The target is a type II toxin-antitoxin system HicB family antitoxin from Psychrilyobacter, or possibly one domain of it.

Target sequence: MKNIYIYPAIFSYANDNDDNDDILVEFPNLDGVFTFGTRPKEAYYKAKNCLESYLYRMEERGKIIPEPPKKNDIKLKENQVIEMIKVNMNLVRDEIHNKAV

Starting nanobody, numbered sequentially along the chain: QVQLQESGGGLVQAGGSLRLSCAASGTISIIDMMGWYRQAPGKEREFVATININGRTVYADSVKGRFTISRDNAKNTVYLQMNSLKPEDTAVYYCAVLLKGGYIVDYWGQGTQVTVSS

Predicted structure:
């Protein structure tokens, strides 16, 4: 069972400071896996949690988890940056087990 | 304790348009993201579109440029305008509420059938 997953996430910032701003975070190759945060640090942690939930659900169901794309193959728009999100599934599985008890 | 009721489905010819509505009721103060998923026969339910309380939208690649999600916060209602419909858009469309990001759906509607004939 794989314990460490590293996936690129695309952070899309609004062009203006409308409101301090929904930062959209999407995971290439993981359709429907995304979140919003209002600041980069919050958006990062919400994205990590979203990826953790996705990975746990895929493992629980015995589904094939898509491989991350190569960072260099990702085409970014002007308002976008890439962050690499690392997940330790041992910690995720332990946390879920403790809540269930 | 959110209840979702979809409406607006039906039969339409390819190239046509439909507009779906989903009204939310109950504990509406907890609602942030609302969206649409769809399920074709023999396939898994797939993401279509979401909109958050601030109006930011996300679309599946297969519907970008053809579908538009919108929201009326005063009515707690989300709409999906579906243009340039294709037979592969045929599915049951489900309204969804997401409280914690875009993967885990917390509340589902009952679904409304959309059928696109060639």
């Amino acid at each position: 069972m794989k314990n460490i997953y590293i996936y690129p996430a695309i952070f899309s910032y609004a062009n203006d400071n409308d409101d301090n701003d929904d930062i959209l975070v999407e995971f290439p190759n993981l359709d429907g896996v995304f979140t919003f945060g209002t600041r980069p640090k919050e958006a990062y942690y919400k994205a990590k949690n979203c990826l953790e939930s996705y990975l746990y659900r895929m493992e629980e169901r015995g589904k094939i988890i898509p491989e991350p794309p190569k960072k260099n193959d990702i085409k970014l728009k002007e308002n976008q940056v890439i962050e690499m999100i690392k997940v330790n599934m041992n910690l995720v599985r332990d946390e879920i087990h403790n809540k269930a008890v | 304790q959110v209840q979702l009721q979809e409406s607006g489905g039906g039969l339409v010819q390819a190239g046509g348009s439909l507009r779906l509505s989903c009204a939310a009721s109950g504990t509406i103060s907890i609602i942030d993201m609302m969206g649409w998923y769809r399920q074709a026969p023999g396939k898994e339910r797939e993401f279509v579109a979401t909109i958050n309380i601030n109006g930011r939208t996300v679309y599946a690649d297969s519907v970008k440029g053809r579908f538009t999600i919108s929201r009326d916060n005063a009515k707690n209602t989300v709409y999906l305008q579906m243009n340039s419909l294709k037979p592969e858009d045929t599915a049951v469309y489900y309204c969804a509420v997401l409280l914690k990001g875009g993967y885990i759906v917390d509340y589902w509607g009952q679904g409304t059938q959309v059928t696109v004939s060639s």

All structures and binding effects described here were predicted by a model, not measured in experiments.

## Design 1: Position 56

Changing the binder's arginine 56 to phenylalanine, in CDR2, was predicted to be harmful. The arginine had hydrogen-bonded to the backbone of target Asp22 and rested against that residue and Phe36. A phenyl ring cannot donate that bond, though the variant could not be placed reliably enough to confirm the cause.

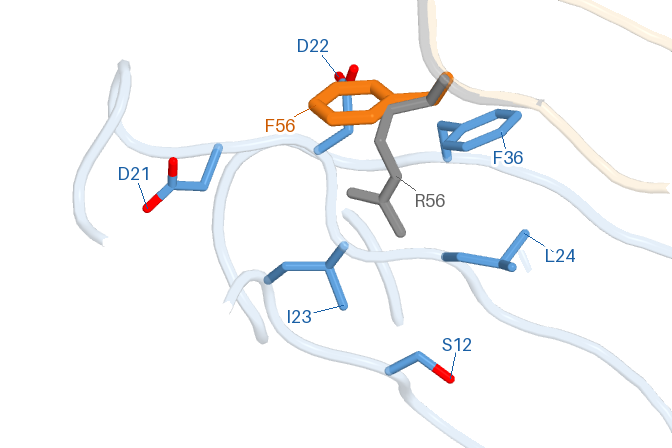
Arginine 56 to phenylalanine, overlaid on the parent's pose near target Asp22 and Phe36, with the old side chain gray, the new one orange and target residues blue. The close-ups each come from a single predicted structure, whose polar contacts are dashed; the discussion ignores those that don't recur across predictions.

## Design 2: Position 56

Changing arginine 56 to lysine was predicted to be neutral, and the parent sequence stayed. Lysine lost the hydrogen bond but still lay against target Asp22 and Phe36, and also reached Asn20. A long, positive side chain seemed sufficient beside this acidic loop.

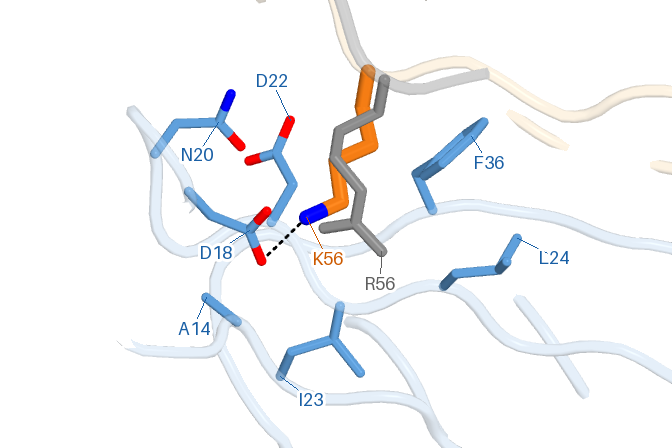
Arginine 56 to lysine, near target Asn20, Asp22 and Phe36.

## Design 3: Position 52

With CDR2 asparagine 52 changed to histidine, computed binding went down. The asparagine had hydrogen-bonded to target Asp22. A larger ring may not reproduce that geometry, but the variant's placement was too uncertain to tell.

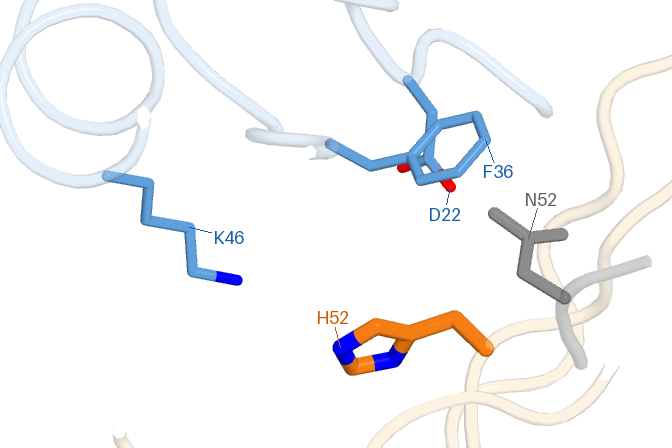
Asparagine 52 to histidine, near target Asp22, Phe36 and Lys46.

## Design 4: Positions 52 and 102

Changing asparagine 52 to glycine and CDR3 glycine 102 to threonine was predicted to be strongly deleterious. The first change removed the amide that bonded to target Asp22. The second added a branched side chain where the binder's backbone had hydrogen-bonded to that of target Phe34. No dependable complex emerged, and either change could have been responsible.

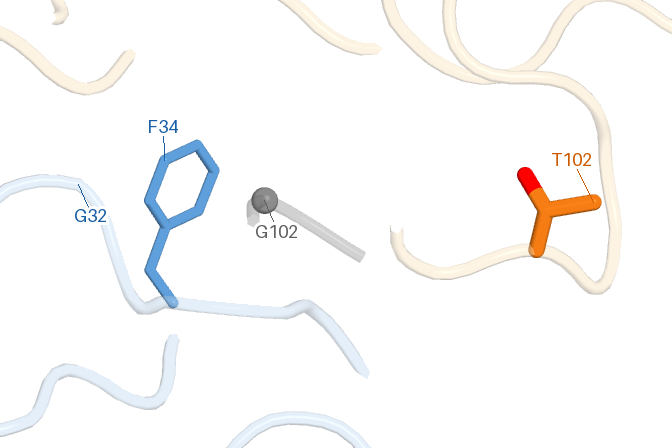
Glycine 102 to threonine, overlaid on the parent's pose near target Gly32 and Phe34.

## Design 5: Position 50

Changing threonine 50 to valine, in CDR2, made the nanobody more likely to bind, by the model. Both residues sat against target Phe34, and replacing a hydroxyl with a methyl probably suited that aromatic ring. Elsewhere, framework Glu44 gained a salt bridge to target Arg61, while binder Lys100 and Tyr103 gained backbone hydrogen bonds to target Thr35 and Gly32, respectively. This became the parent sequence.

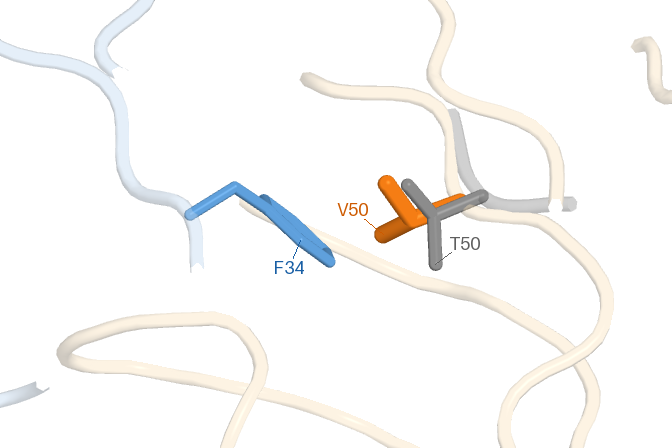
Threonine 50 to valine, beside target Phe34.

## Design 6: Positions 99 and 104

Two CDR3 changes, leucine 99 to serine and isoleucine 104 to leucine, were together predicted to be beneficial. Neither residue at 99 touched the target consistently, and Leu104 leaned on target Ser53 as isoleucine had. Binder Tyr103 lost its backbone bond to target Gly32. These contacts did not explain the gain, but both changes were carried into the parent sequence.

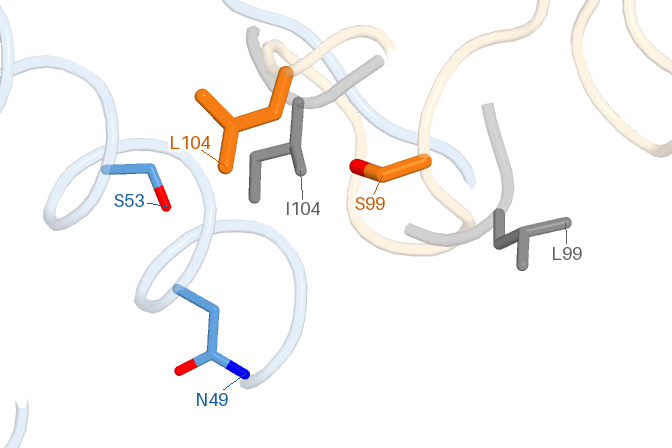
Leucine 99 to serine and isoleucine 104 to leucine, with target Asn49 and Ser53.

## Design 7: Positions 98 and 103

Computed binding went down when leucine 98 was changed to aspartate and tyrosine 103 to phenylalanine, both in CDR3. Leu98 had touched target Phe34, whereas the charged aspartate found no lasting partner. Phe103 kept target Val33, Tyr54 and Arg57 but traded Ser53 for Gly32. The lost hydrophobic contact, the missing hydroxyl or both may have mattered.

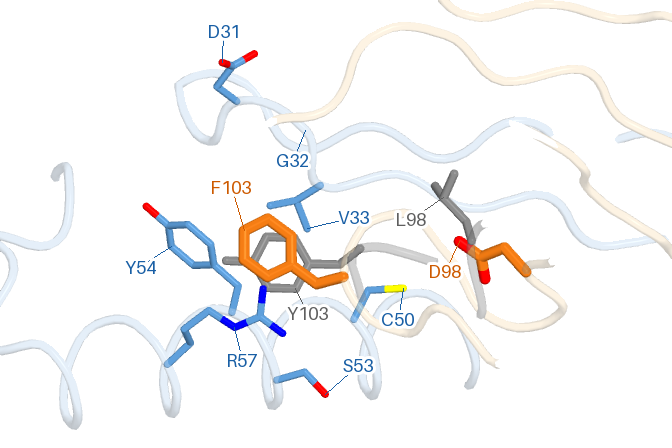
Leucine 98 to aspartate and tyrosine 103 to phenylalanine, with target Val33, Ser53, Tyr54 and Arg57.

## Design 8: Position 52

Changing asparagine 52 to phenylalanine was predicted to be very harmful. The ring met target Leu24, Phe34 and Phe36 but gave up the hydrogen bond to Asp22. Its neighbors rearranged too: binder Met33 and Arg56 left target Phe36, and binder Asn54 drew back from Asp22. The new hydrophobic contacts apparently could not replace a small polar anchor.

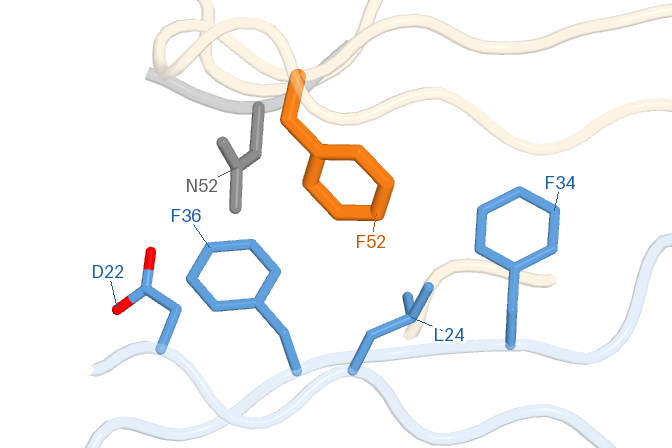
Asparagine 52 to phenylalanine, among target Asp22, Leu24, Phe34 and Phe36.

## Design 9: Position 56

With arginine 56 changed to proline, the design was less likely to bind, by the model. Proline retained only the contact with target Phe36, and binder Asn52 also lost its hydrogen bond to target Asp22. A rigid, uncharged residue probably loosened CDR2's hold on the acidic loop.

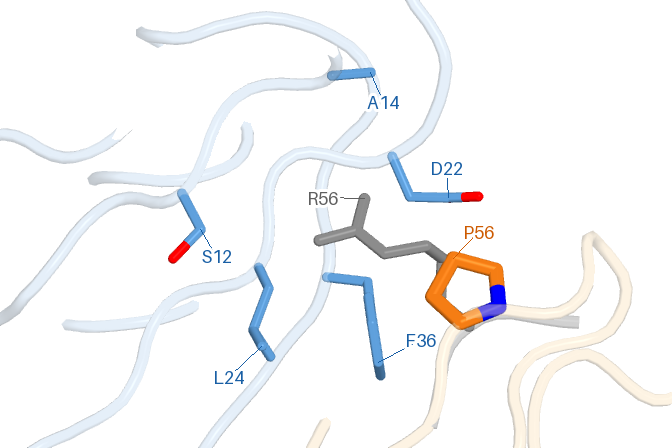
Arginine 56 to proline, near target Asp22 and Phe36.

## Design 10: Positions 52 and 102

Changing asparagine 52 to valine and glycine 102 to arginine sent computed binding sharply down. Valine kept target Phe36 but could not hydrogen-bond to Asp22. Gly102 had grazed target Phe34, Thr35 and Cys50, while arginine made no stable contact. Binder Leu104 also left target Ser53, so both loops appeared disturbed.

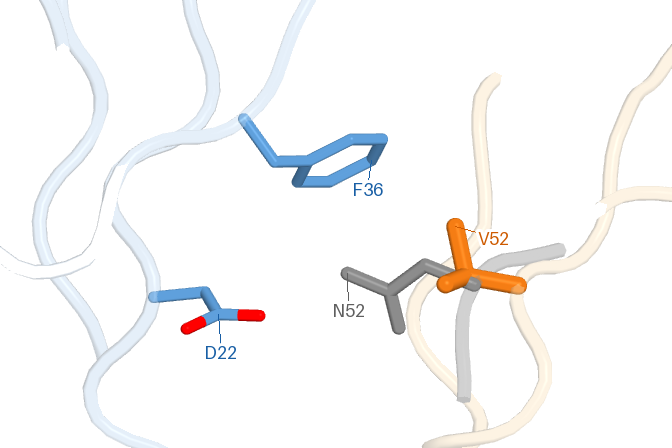
Asparagine 52 to valine, near target Asp22 and Phe36.

## Design 11: Position 56

Changing arginine 56 to glutamate was predicted to be deleterious. Glutamate still touched target Asp22 and Phe36, but it lost the hydrogen bond and set a negative charge beside that aspartate. Since lysine had been tolerated, charge repulsion was a plausible cause.

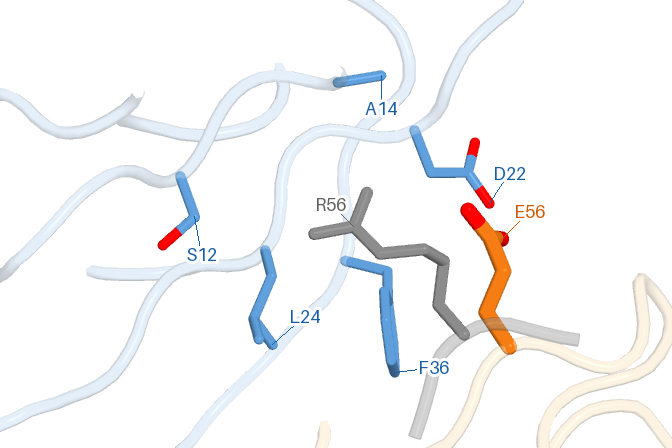
Arginine 56 to glutamate, near target Asp22 and Phe36.

## Design 12: Positions 56 and 101

Changing arginine 56 to serine and CDR3 glycine 101 to proline was predicted to be harmful. Serine hydrogen-bonded to target Asn20 and Asp22 but carried no charge. Proline rested against target Thr35 and Lys46, without glycine's backbone hydrogen bond to Thr35. The pairing left open which loss mattered.

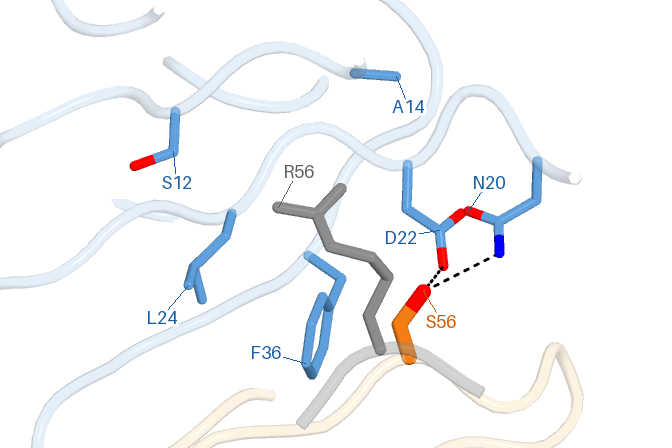
Arginine 56 to serine, near target Asn20, Asp22 and Phe36.

## Design 13: Position 102

Changing glycine 102 to arginine on its own made the design far less likely to bind, by the model. Glycine had lain near target Phe34 and Thr35, whereas arginine only brushed Asn49 and Cys50. This suggested too little room for a large side chain beside the target's strand.

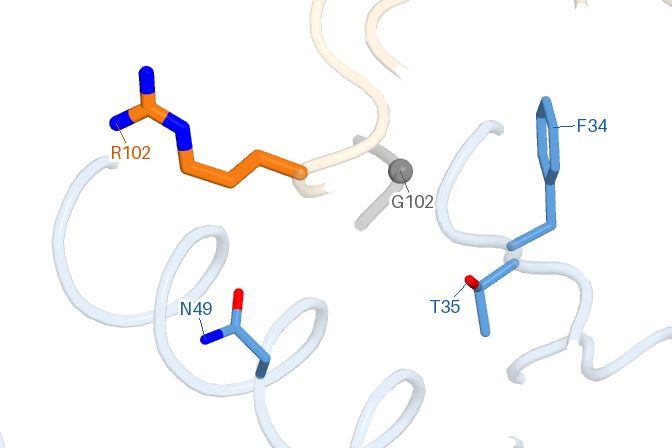
Glycine 102 to arginine, near target Phe34, Thr35 and Asn49.

## Design 14: Position 103

Computed binding went down with tyrosine 103 changed to histidine. Tyrosine had spanned target Val33 and the helix residues Ser53, Tyr54 and Arg57. Histidine reached only Cys50, and binder Leu104 lost target Ser53. The smaller, more polar ring probably covered this surface poorly.

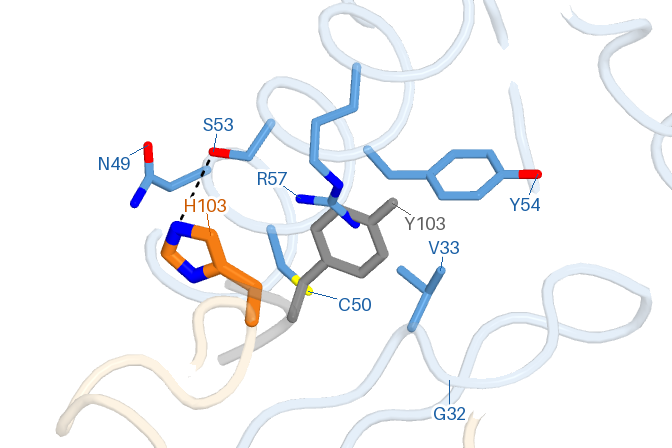
Tyrosine 103 to histidine, near target Val33, Cys50, Ser53, Tyr54 and Arg57.

## Design 15: Positions 52 and 102

Changing asparagine 52 to tyrosine and glycine 102 to phenylalanine was predicted to be highly deleterious. The model could not settle on a binding arrangement. Large rings replaced both the amide bonded to target Asp22 and the glycine beside Phe34, so crowding at either site was plausible.

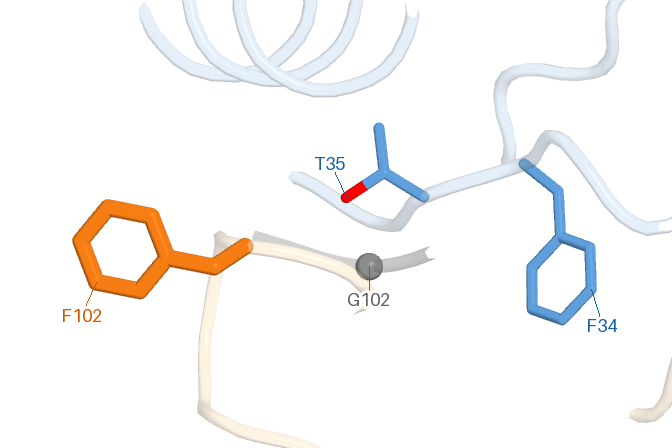
Glycine 102 to phenylalanine, overlaid on the parent's pose near target Phe34 and Thr35.

## Design 16: Position 54

Changing CDR2 asparagine 54 to lysine was predicted to be harmless, though no improvement, and it was not kept. Lysine still touched target Asp22 but lost the hydrogen bond, and binder Arg56 eased away from that aspartate. A positive charge near the acidic loop may have offset these losses.

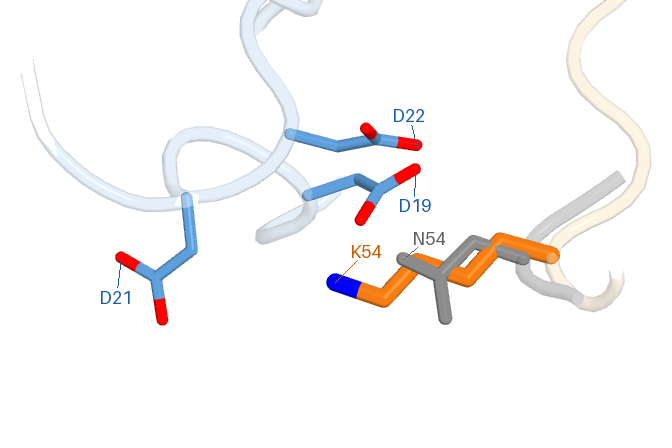
Asparagine 54 to lysine, near target Asp19, Asp21 and Asp22.

## Design 17: Position 100

Computed binding went up when CDR3 lysine 100 was changed to methionine. Lysine's backbone had hydrogen-bonded to target Lys46. Methionine's bonded to Thr35 instead, while the residue lay along Lys46 and Asn49. Target Lys46 gained a salt bridge with binder Asp32 and a hydrogen bond with the backbone of binder Ser99, and binder Arg56 formed a salt bridge with target Asp22. Removing a positive charge beside another probably helped. This became the parent sequence.

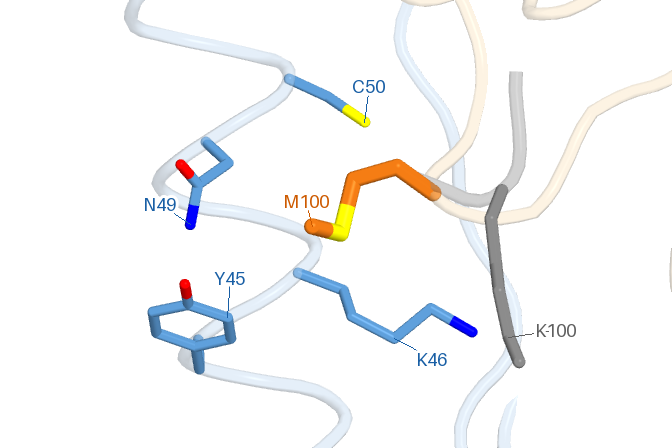
Lysine 100 to methionine, near target Lys46 and Asn49.

## Design 18: Position 101

Changing glycine 101 to alanine was predicted to be harmful. Glycine had only skimmed target Phe34, Thr35 and Cys50, while alanine touched Asn49 and made a backbone hydrogen bond to Thr35. However, binder Arg56 lost its salt bridge to target Asp22, and binder Ser99 its bond to target Lys46. Even a methyl group may have shifted the fit.

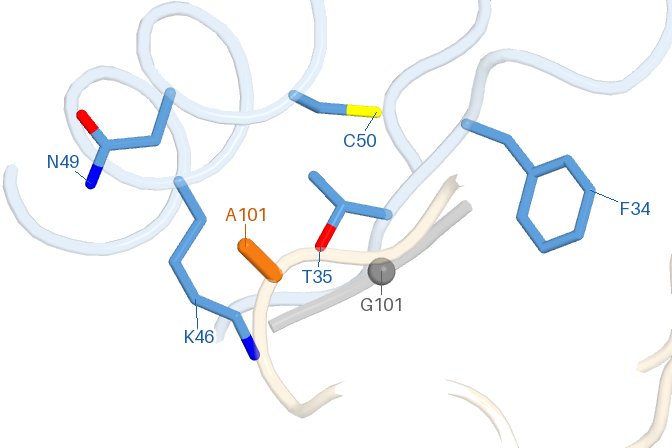
Glycine 101 to alanine, near target Thr35, Lys46 and Asn49.

## Design 19: Positions 54 and 103

Changing asparagine 54 to serine and tyrosine 103 to serine made the design less likely to bind, by the model. Ser54 lost the hydrogen bond to target Asp22 and hardly reached it. Ser103 hydrogen-bonded to target Cys50, Ser53 and Arg57 but gave up tyrosine's contacts with Gly32 and Val33. Either shortened side chain could have accounted for the decline.

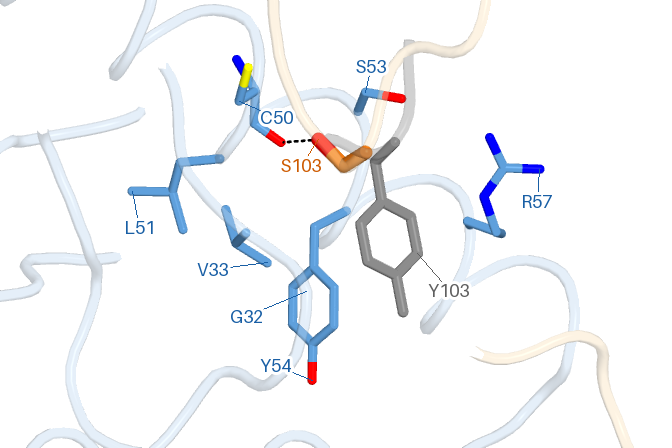
Tyrosine 103 to serine, near target Val33, Cys50, Ser53, Tyr54 and Arg57.

## What the predictions favored

Design 17 was the best overall and was far more likely to bind than the starting nanobody, by the model, with a confidently predicted interface. It carried threonine 50 to valine, leucine 99 to serine, lysine 100 to methionine and isoleucine 104 to leucine.

Final sequence: QVQLQESGGGLVQAGGSLRLSCAASGTISIIDMMGWYRQAPGKEREFVAVININGRTVYADSVKGRFTISRDNAKNTVYLQMNSLKPEDTAVYYCAVLSMGGYLVDYWGQGTQVTVSS

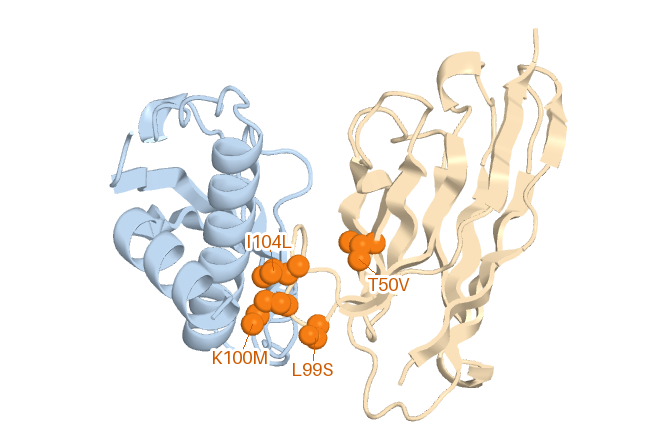
The final complex, with the target pale blue, the binder pale orange and side chains that differ from the start as orange spheres.

At the target's acidic loop around Asp22, the predictions favored asparagine at binder position 52 and arginine or lysine at 56, with asparagine or lysine acceptable at 54. The target's Leu24, Phe34 and Phe36 were covered by hydrophobic binder residues: Met33, Phe47, Val58 and Val50, the last preferred over threonine.

In CDR3, the predictions favored glycine at 101 and 102 beside the target's strand, tyrosine at 103 against its helix, and methionine over lysine at 100. Ser99 and Leu104 were supported only as a pair. Binder Asp32 supplied a negative charge for target Lys46, as binder Glu44 did for target Arg61 and Lys63.

The predictions argued against rings at 52, against glutamate, proline or phenylalanine at 56, against added bulk at 101 or 102, and against a smaller side chain at 103.